# Antibody Fv designs against a putative Methanosarcinaceae redox protein

Target, a putative redox protein and regulator of disulfide bond formation (possibly one domain of it): MRGQTCPVPLVECRKALRKASPGDEVVVIGTHPASKKEIPMACESLGLDVLAVEEKGDEWKIRIRR

Starting Fv, with heavy and light chains each numbered sequentially: VH: QVQLVQSGAEVKKPGSSVKVSCKASGGSISNHGISWVRQAPGQGLEWMGWINADFEITNYAQKFQGRVIITADESSNTAYMELNSLKSEDTAVYYCAKREYTFVYDSDGPNYRQSTIWGQGTMVTVSS VL: DIVLTQTPLSLPVSLGDQASISCRSSQSLVNSYYGNQFHWYLQKPGQSPKLLIYKISNRQSGVPDRFSGSGSGTDFTLKISRVEAEDLGVYFCSQITHGRRMTFGAGTKLELK

Modelled complex:
């Protein structure tokens, strides 16, 4: 599973999504609460589907359809 | 603010094809994607498809699958919709539309407002 | 595919009336991390459609507060508290789903009696 932890979340998430092939699932993993809100908002603006947002402890996972 | 300017009206014969252009200014054709929507005279809005050139995603409505081709040229900042095997019922105004987002920070953190920008429409008349 | 059913299809009013337009979606939205992508558009004669309300209840910039949107699940409503002449036209509900697919209701023509 591809993922990253990023205090500047949109730039790195966007880079990972561009590298993935259409139809792939990209999993972004992190701990920063601001990134947990910003990544789904960025996906909406890009027209990409967020499939799930999960939390366990202080870690979150966001699953995105490329 | 983004503006969308479409190519001019066309008169076509049944069986031919039409290619409508949609040029963006004040923003990129590639980000957030472009939808194509048509409206037959006196009728409602009918979604045809969507393209995000940045992410190489194209989706078509099932009704148009196999007859419509939606493309974008990033160098000219222009999207295109081509409809093949035209019939009289394809007579309509064809619109391109783009969603825009304004990113804001407020007391609740990051947020954004949405808008939708429409082209002026292109009348395509299919008659023998 | 999602089907949006608008009622009524024609709504004759007098200026100053309250107007209400309903839209029913064939499916409930689930697990929408973007918020509900349900929108209202107004199309005046000879013009392109214009966004009026986005994400159920958010007025687009420049839209008067006499317009309000509400709803949840499969049932959505647009209300106009006092109809003015500039409000006449055709109202469309719309929903965006997976893959940025758009669906439109058939339209409601708001017209003078």
């Amino acid at each position: 599973m591809r993922g990253q932890t990023c205090p500047v979340p949109l730039v790195e998430c966007r880079k990972a999504l561009r590298k993935a092939s259409p139809g792939d699932e990209v999993v972004v993993i992190g701990t920063h609460p601001a990134s947990k809100k910003e990544i789904p908002m960025a996906c909406e603006s890009l027209g990409l589907d967020v499939l799930a947002v999960e939390e366990k402890g202080d870690e979150w996972k966001i699953r995105i359809r490329r | 603010q983004v503006q969308l300017v479409q190519s001019g009206a066309e008169v076509k014969k049944p069986g031919s094809s039409v290619k409508v252009s949609c040029k963006a200014s004040g923003g990129s054709i590639s980000n957030h994607g472009i939808s194509w929507v048509r409206q037959a005279p006196g009728q409602g809005l009918e979604w045809m498809g969507w393209i995000n050139a940045d992410f190489e995603i194209t989706n078509y409505a099932q009704k148009f699958q196999g007859r419509v081709i939606i493309t974008a040229d990033e160098s000219s900042n222009t999207a295109y919709m081509e409809l093949n095997s035209l019939k009289s019922e394809d007579t309509a105004v064809y619109y391109c539309a783009k969603r825009e987002y304004t990113f804001v920070y407020d007391s609740d953190g990051p947020n954004y407002r949405q808008s939708t920008i429409w082209g002026q429409g292109t009348m395509v008349t299919v008659s023998s | 595919d999602i089907v949006l059913t608008q009622t009524p299809l024609s709504l004759p009013v007098s200026l100053g009336d309250q107007a209400s337009i309903s839209c029913r979606s064939s499916q409930s939205l689930v697990n929408s991390y973007y918020g509900n992508q349900f929108h209202w558009y107004l199309q005046k004669p000879g013009q392109s459609p214009k966004l009026l309300i986005y994400k159920i209840s958010n007025r687009q910039s420049g839209v008067p507060d006499r317009f309000s949107g509400s709803g949840s699940g499969t049932d959505f409503t647009l209300k106009i508290s006092r109809v003015e002449a500039e409000d006449l036209g055709v109202y469309f509900c719309s929903q965006i789903t997976h893959g940025r697919r758009m669906t439109f209701g058939a339209g409601t023509k708001l017209e003078l009696k």

The structures and effects below are computational: a prediction, not an assay, decided every outcome.

## Heavy-chain loops H2 and H3

Design 1, heavy Y101K + Y112Q in CDR-H3, was predicted to destabilize the complex relative to the starting sequence. Neither version could be placed reliably on the target, so contacts offered no explanation. The starting sequence remained the parent.

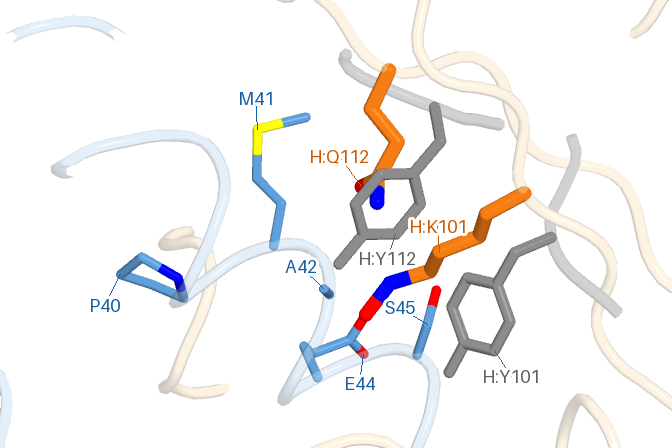
Heavy Y101K + Y112Q with target P40, M41, A42, E44 and S45; close-ups show old side chains in gray, new ones in orange and target residues in blue. Here and below, any dashes link polar atoms that lie close in one sampled model; the discussion ignores those that don't recur across predictions.

Design 2 combined heavy I57L + P110V, and predicted binding was greatly improved. The Fv now had a credible pose. Heavy V110 in CDR-H3 rested against target A34 and K37, while heavy L57 in CDR-H2 only grazed target L48 and R66. Replacing proline may have freed the loop backbone and offered the target helix a small nonpolar surface, but the two changes were not separated. This became the parent sequence.

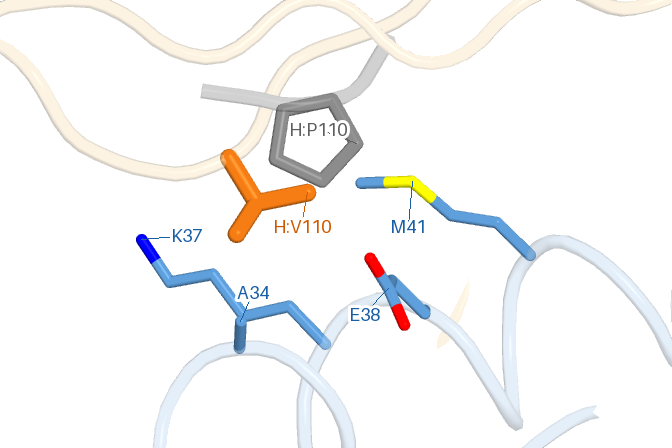
Heavy P110V with target A34, K37, E38 and M41.

In design 3, heavy Y112Q alone was predicted to stabilize the complex. Glutamine lay against target M41, as tyrosine had. Elsewhere, heavy N31 and D54 lost their bonds to target R14, and light Y34 left target V50, so the contacts did not explain the gain. The change was carried forward. Its different result in design 1 could reflect either the accompanying heavy Y101K or the earlier parent.

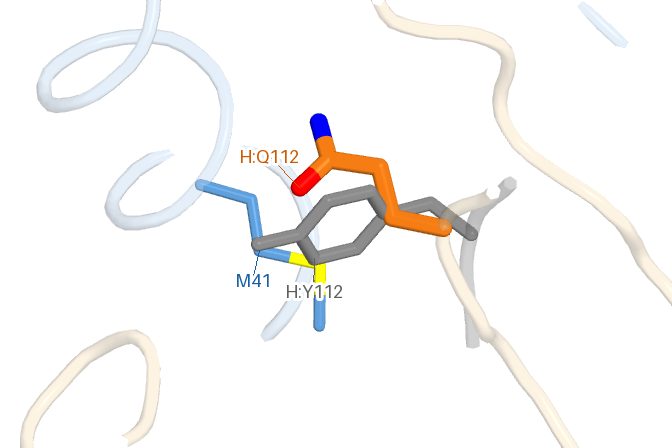
Heavy Y112Q with target M41.

## Loops facing the target's helices and strands

Design 4, heavy Y105E + light Y33F + light I96F, sharply reduced predicted binding and was dropped. Heavy Y105 had leaned on target E38 and hydrogen-bonded to it; glutamate made no lasting contact, plausibly because the two acids repelled each other. Light F33 kept the tyrosine's contacts with target V50, A52 and V53 and added L51, while light position 96 remained marginal to target E44. Light R100 gained contact with target G47. Heavy Y105E was the likeliest cause, though it was not isolated.

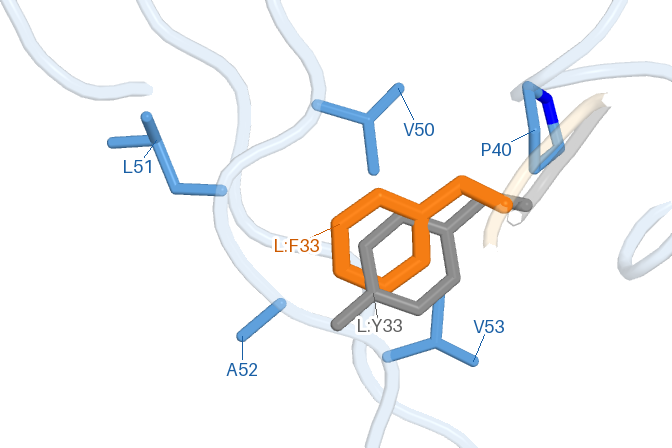
Light Y33F with target P40, V50, L51, A52 and V53.

With heavy F55E + R99S + Q112V, design 5 was predicted to destabilize the complex severely. No dependable pose remained. In the parent sequence, heavy F55 had nestled among target L17, R18, L46, L48 and R66, heavy R99 had formed a salt bridge with target E44, and heavy Q112 had touched target M41. Putting a charge among leucines while removing an ion pair probably cost too much. The parent was retained.

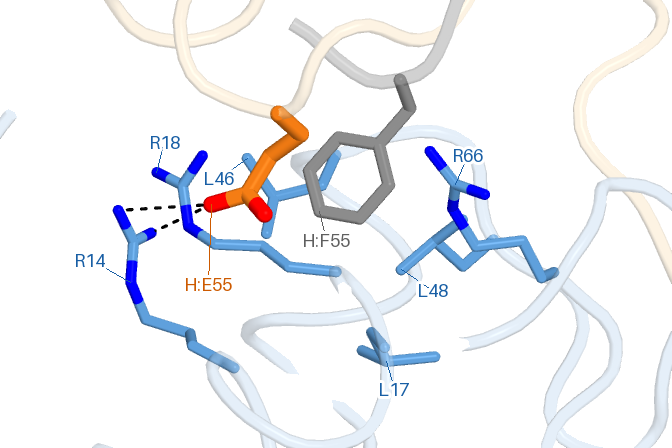
Heavy F55E with target R14, L17, R18, L46, L48 and R66.

Design 6 paired heavy D54E + light H98N and left predicted binding essentially unchanged. Heavy D54 had formed a salt bridge with target R18 alone, whereas the longer glutamate reached both R14 and R18. In CDR-L3, asparagine gave up the histidine's hydrogen bond to target D49 and only skimmed E44, G47, L48 and D49. The effects may have cancelled, or both may have been small. Neither change was kept.

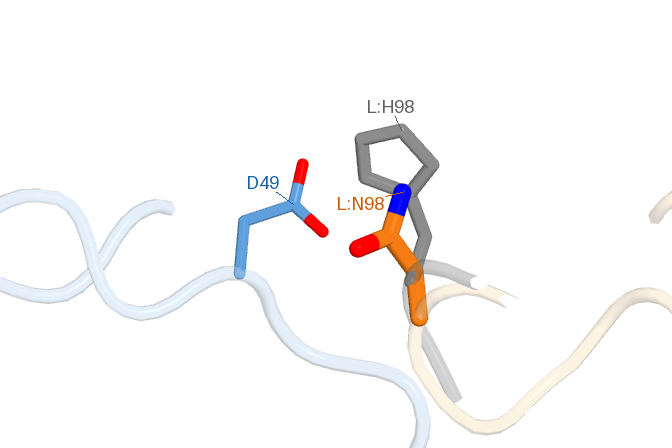
Light H98N with target D49.

For design 7, heavy F103I + light Q37L + light R100L, predicted binding fell steeply. Heavy F103 had spanned target L10, E38 and M41, but isoleucine reached only E38. Light L100 still touched target G47, without the arginine's hydrogen bond to that backbone or its salt bridge to D49. Light position 37 stayed against target E44. New heavy-chain contacts with target M41 and E44 evidently did not compensate, and the design was discarded.

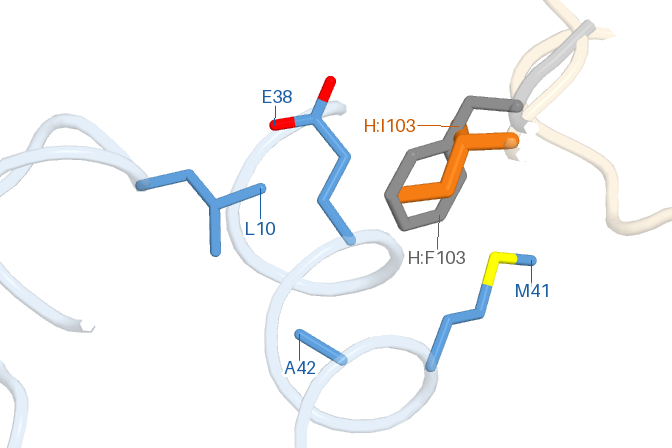
Heavy F103I with target L10, E38, M41 and A42.

Design 8 introduced heavy D54Y + F55W and was predicted to destabilize the complex strongly. Tyrosine lay against target R18 but could not replace the salt bridge. Tryptophan kept all the phenylalanine's partners, including the backbone hydrogen bond with target R66. Heavy F103 gained target A42, and heavy V110 lost target A34. The missing charge was a plausible cause, although crowding by two larger rings was also possible. The parent sequence stood.

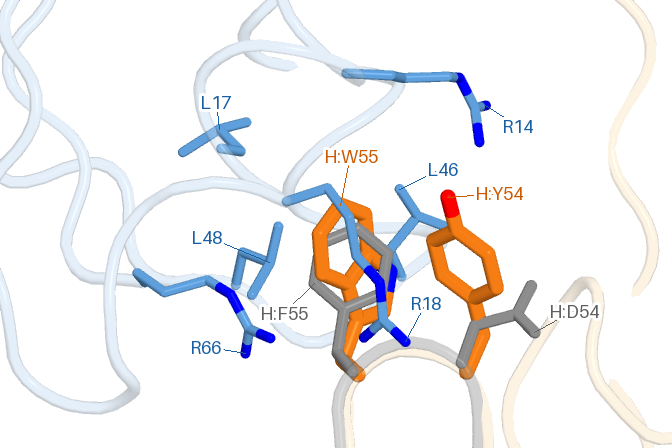
Heavy D54Y + F55W with target R14, L17, R18, L46, L48 and R66.

## CDR-L3 and the neighboring loops

Light G99R, design 9, had no appreciable effect on predicted binding. Glycine had been at the fringe of target E44 and G47, and arginine settled against D49. Light R100 gained a salt bridge to target E44 and contact with S45, but lost its hydrogen bond to the G47 backbone. The bond from light H98 to target D49 and the contact from heavy H32 to target S45 also disappeared. This apparently even trade was not adopted.

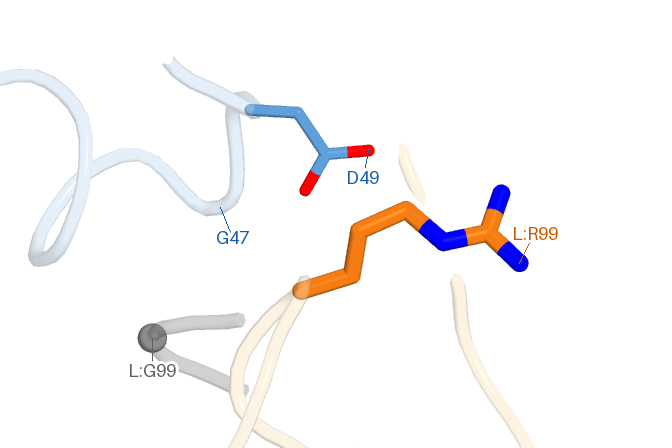
Light G99R with target G47 and D49, the old binder overlaid on the new pose.

Design 10 carried light H98N by itself, and predicted binding was unchanged. The hydrogen bond to target D49 again gave way to glancing contacts, suggesting that it contributed little. By extension, heavy D54E had probably done little in design 6. The parent kept histidine.

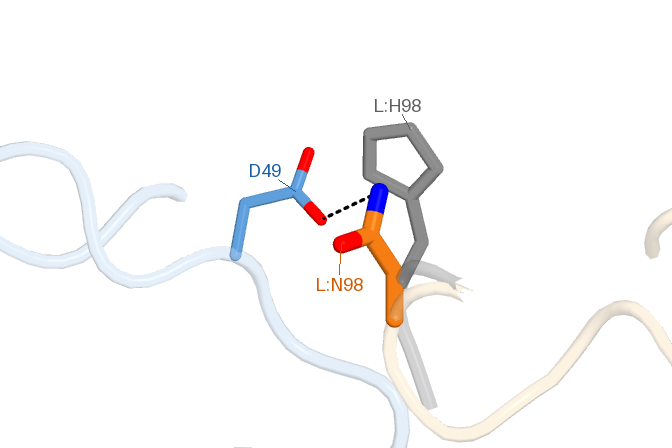
Light H98N with target D49.

In design 11, heavy N31S + heavy L57F + light N31K reduced predicted binding. Heavy F57 pressed against target L48, where leucine had only brushed P22 and L48. Heavy position 31 swapped a faint contact with target L46 for one with R14, and light position 31 had no persistent partner either way. Heavy V110 lost target A34. These small shifts identified no clear cause, and the changes were dropped.

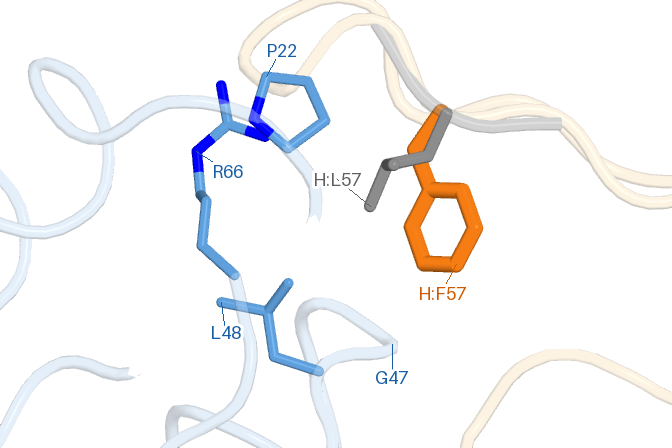
Heavy L57F with target P22, G47, L48 and R66.

Design 12, heavy D54E + light S32E + light N36T, was predicted to stabilize the complex. Heavy E54 bridged both target R14 and R18, and heavy N31 regained a backbone hydrogen bond with R14. Neither CDR-L1 position contacted the target consistently, before or after. Glutamate's reach suited the two arginines, but it had brought no gain in design 6, so the light-chain changes may have helped indirectly. All three entered the parent sequence.

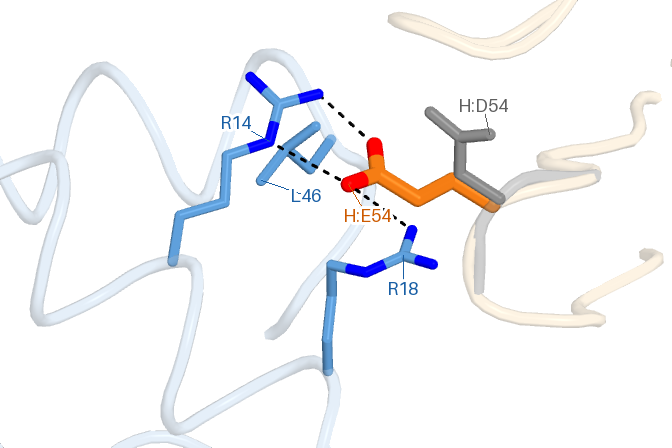
Heavy D54E with target R14, R18 and L46.

Heavy G33H in CDR-H1, design 13, greatly reduced predicted binding. Glycine had scarcely met target S45, while histidine formed a backbone-to-backbone hydrogen bond with it. New contacts appeared with target L48 and L51, but light Y34 lost target M41 and light H98 lost its bond to target D49. A bulky side chain here probably forced the surrounding loops to sit differently. Glycine was retained.

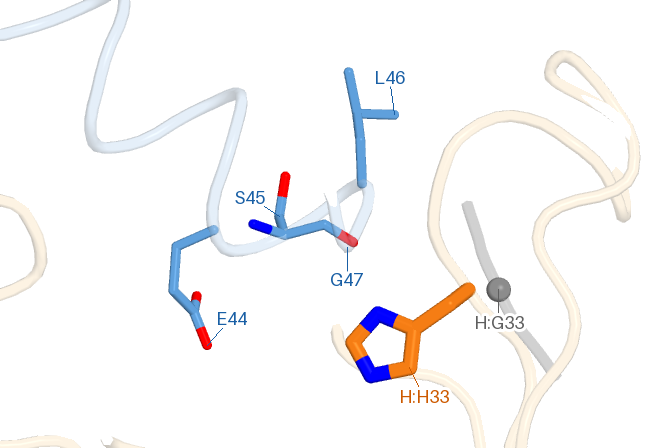
Heavy G33H with target E44, S45, L46 and G47.

Design 14, light I56V + H98N, left the predicted stability of the complex about the same. Light position 56 in CDR-L2 had no stable contact with either side chain. Light N98 again lacked the hydrogen bond to target D49, and light Y34 slipped off target P40. These losses appeared tolerable, but the parent did not change.

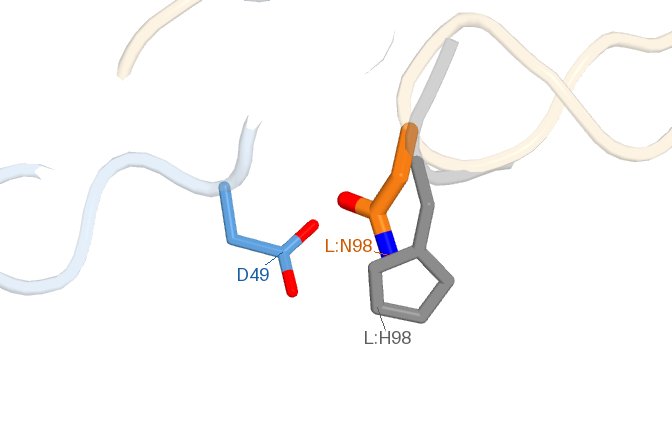
Light H98N with target D49.

Predicted binding was reduced in design 15, light I96G + R100K. Lysine preserved the salt bridge to target D49 but not the hydrogen bond to the G47 backbone. Light position 96 remained peripheral to target E44. Light T97 and the backbone of light H98 gained contacts with that glutamate, while H98 lost its bond to D49. Lysine's fewer hydrogen-bond donors or a loop loosened by glycine could have been responsible. Both changes were set aside.

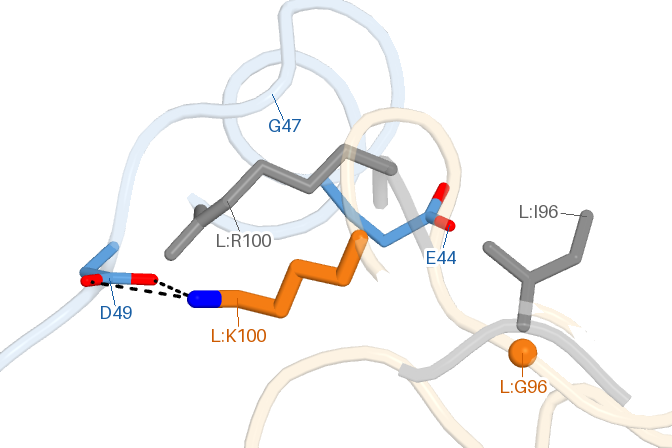
Light I96G + R100K with target E44, G47 and D49.

Design 16 applied light H98N alone to the current parent sequence, and predicted binding held steady. Once more, asparagine made only loose contacts in place of the hydrogen bond to target D49, reinforcing the inference that this bond was dispensable. Histidine stayed.

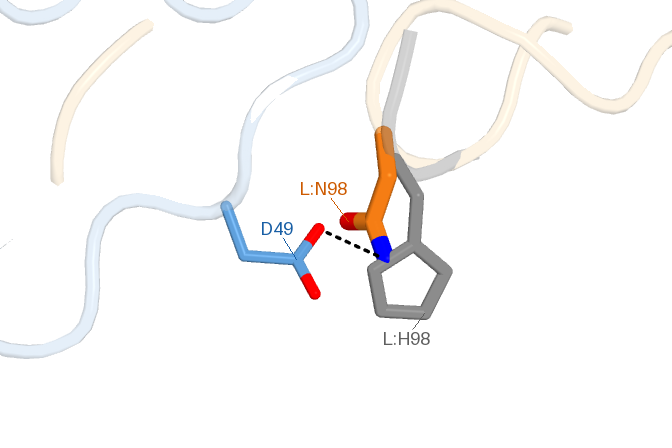
Light H98N with target D49.

## Loops H2, H3 and L1

Design 17 combined heavy F55V + heavy R99K + light Y33G and was predicted to destabilize the complex. Valine kept the backbone hydrogen bond with target R66 but, of the ring's five partners, rested only against L46. Heavy K99 did not maintain the salt bridge to target E44, and light G33 gave up the tyrosine's close fit along target V50, A52 and V53. Elsewhere, contacts with target L46, P22 and E44 were gained, and others with R14, L10 and A34 were lost. Each smaller side chain could have contributed, and none was kept.

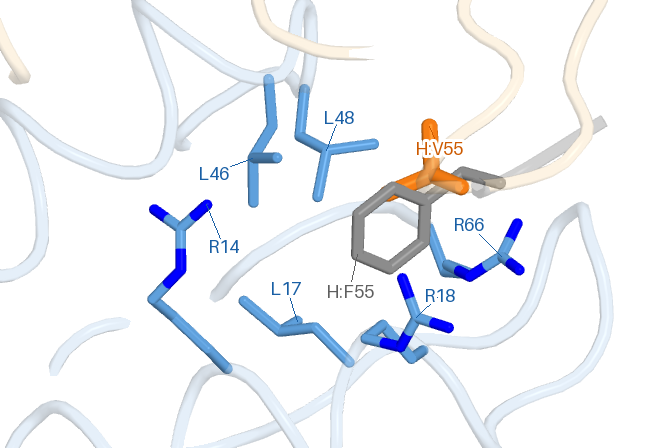
Heavy F55V with target R14, L17, R18, L46, L48 and R66.

In design 18, heavy V110R reduced predicted binding. Valine had fitted against target A34, K37, E38 and M41, whereas arginine held no lasting contact. Heavy Y105 also lost its hold on target E38. The site seemed to suit a compact nonpolar group better than a long, positively charged one beside target K37. Valine was retained.

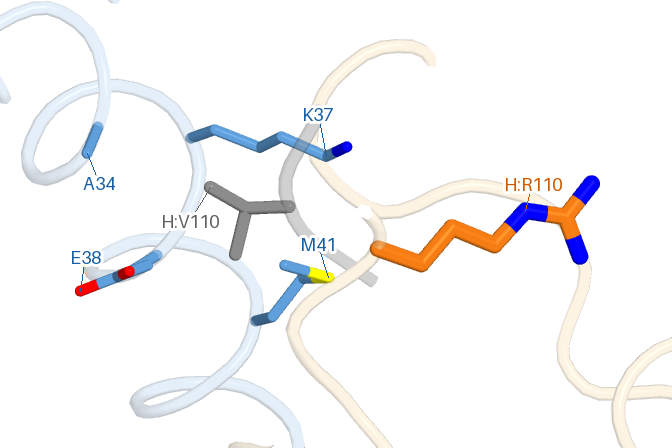
Heavy V110R with target A34, K37, E38 and M41.

## What the target wants from a binder

The best sequence overall was design 12, carrying heavy D54E + I57L + P110V + Y112Q and light S32E + N36T. Its predicted binding was far better than the start's, with moderate confidence in the modelled interface.

Its sequence: VH: QVQLVQSGAEVKKPGSSVKVSCKASGGSISNHGISWVRQAPGQGLEWMGWINAEFELTNYAQKFQGRVIITADESSNTAYMELNSLKSEDTAVYYCAKREYTFVYDSDGVNQRQSTIWGQGTMVTVSS VL: DIVLTQTPLSLPVSLGDQASISCRSSQSLVNEYYGTQFHWYLQKPGQSPKLLIYKISNRQSGVPDRFSGSGSGTDFTLKISRVEAEDLGVYFCSQITHGRRMTFGAGTKLELK

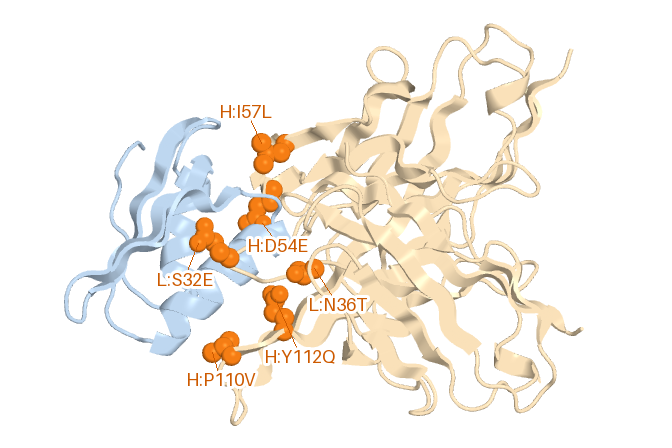
The final complex, with the target in pale blue, the binder in pale orange and side chains that differ from the start as orange spheres.

Along the target helix from A34 to L46, the predictions favored a compact valine at heavy 110, glutamine over tyrosine at heavy 112, and room-sparing glycine at heavy 33. Single changes supported each of these choices.

Other preferences were inferred from combined changes. The predictions favored phenylalanine at heavy 55 in the leucine-rich patch of target L17, L46 and L48, and phenylalanine at heavy 103 across target L10 and M41. They also favored tyrosine at heavy 105 against target E38, and an aromatic ring at light 33 along the V50 to V53 strand. Preferred charges were complementary: an acid at heavy 54 for target R14 and R18, arginine at heavy 99 for target E44, and arginine at light 100 for target D49 and the G47 backbone.

Light H98N and G99R made little predicted difference. The predictions argued against bulk at heavy 33, arginine at heavy 110, an acid facing target E38 or the leucine patch, and shrinking the aromatic contacts or shortening the arginines to lysine.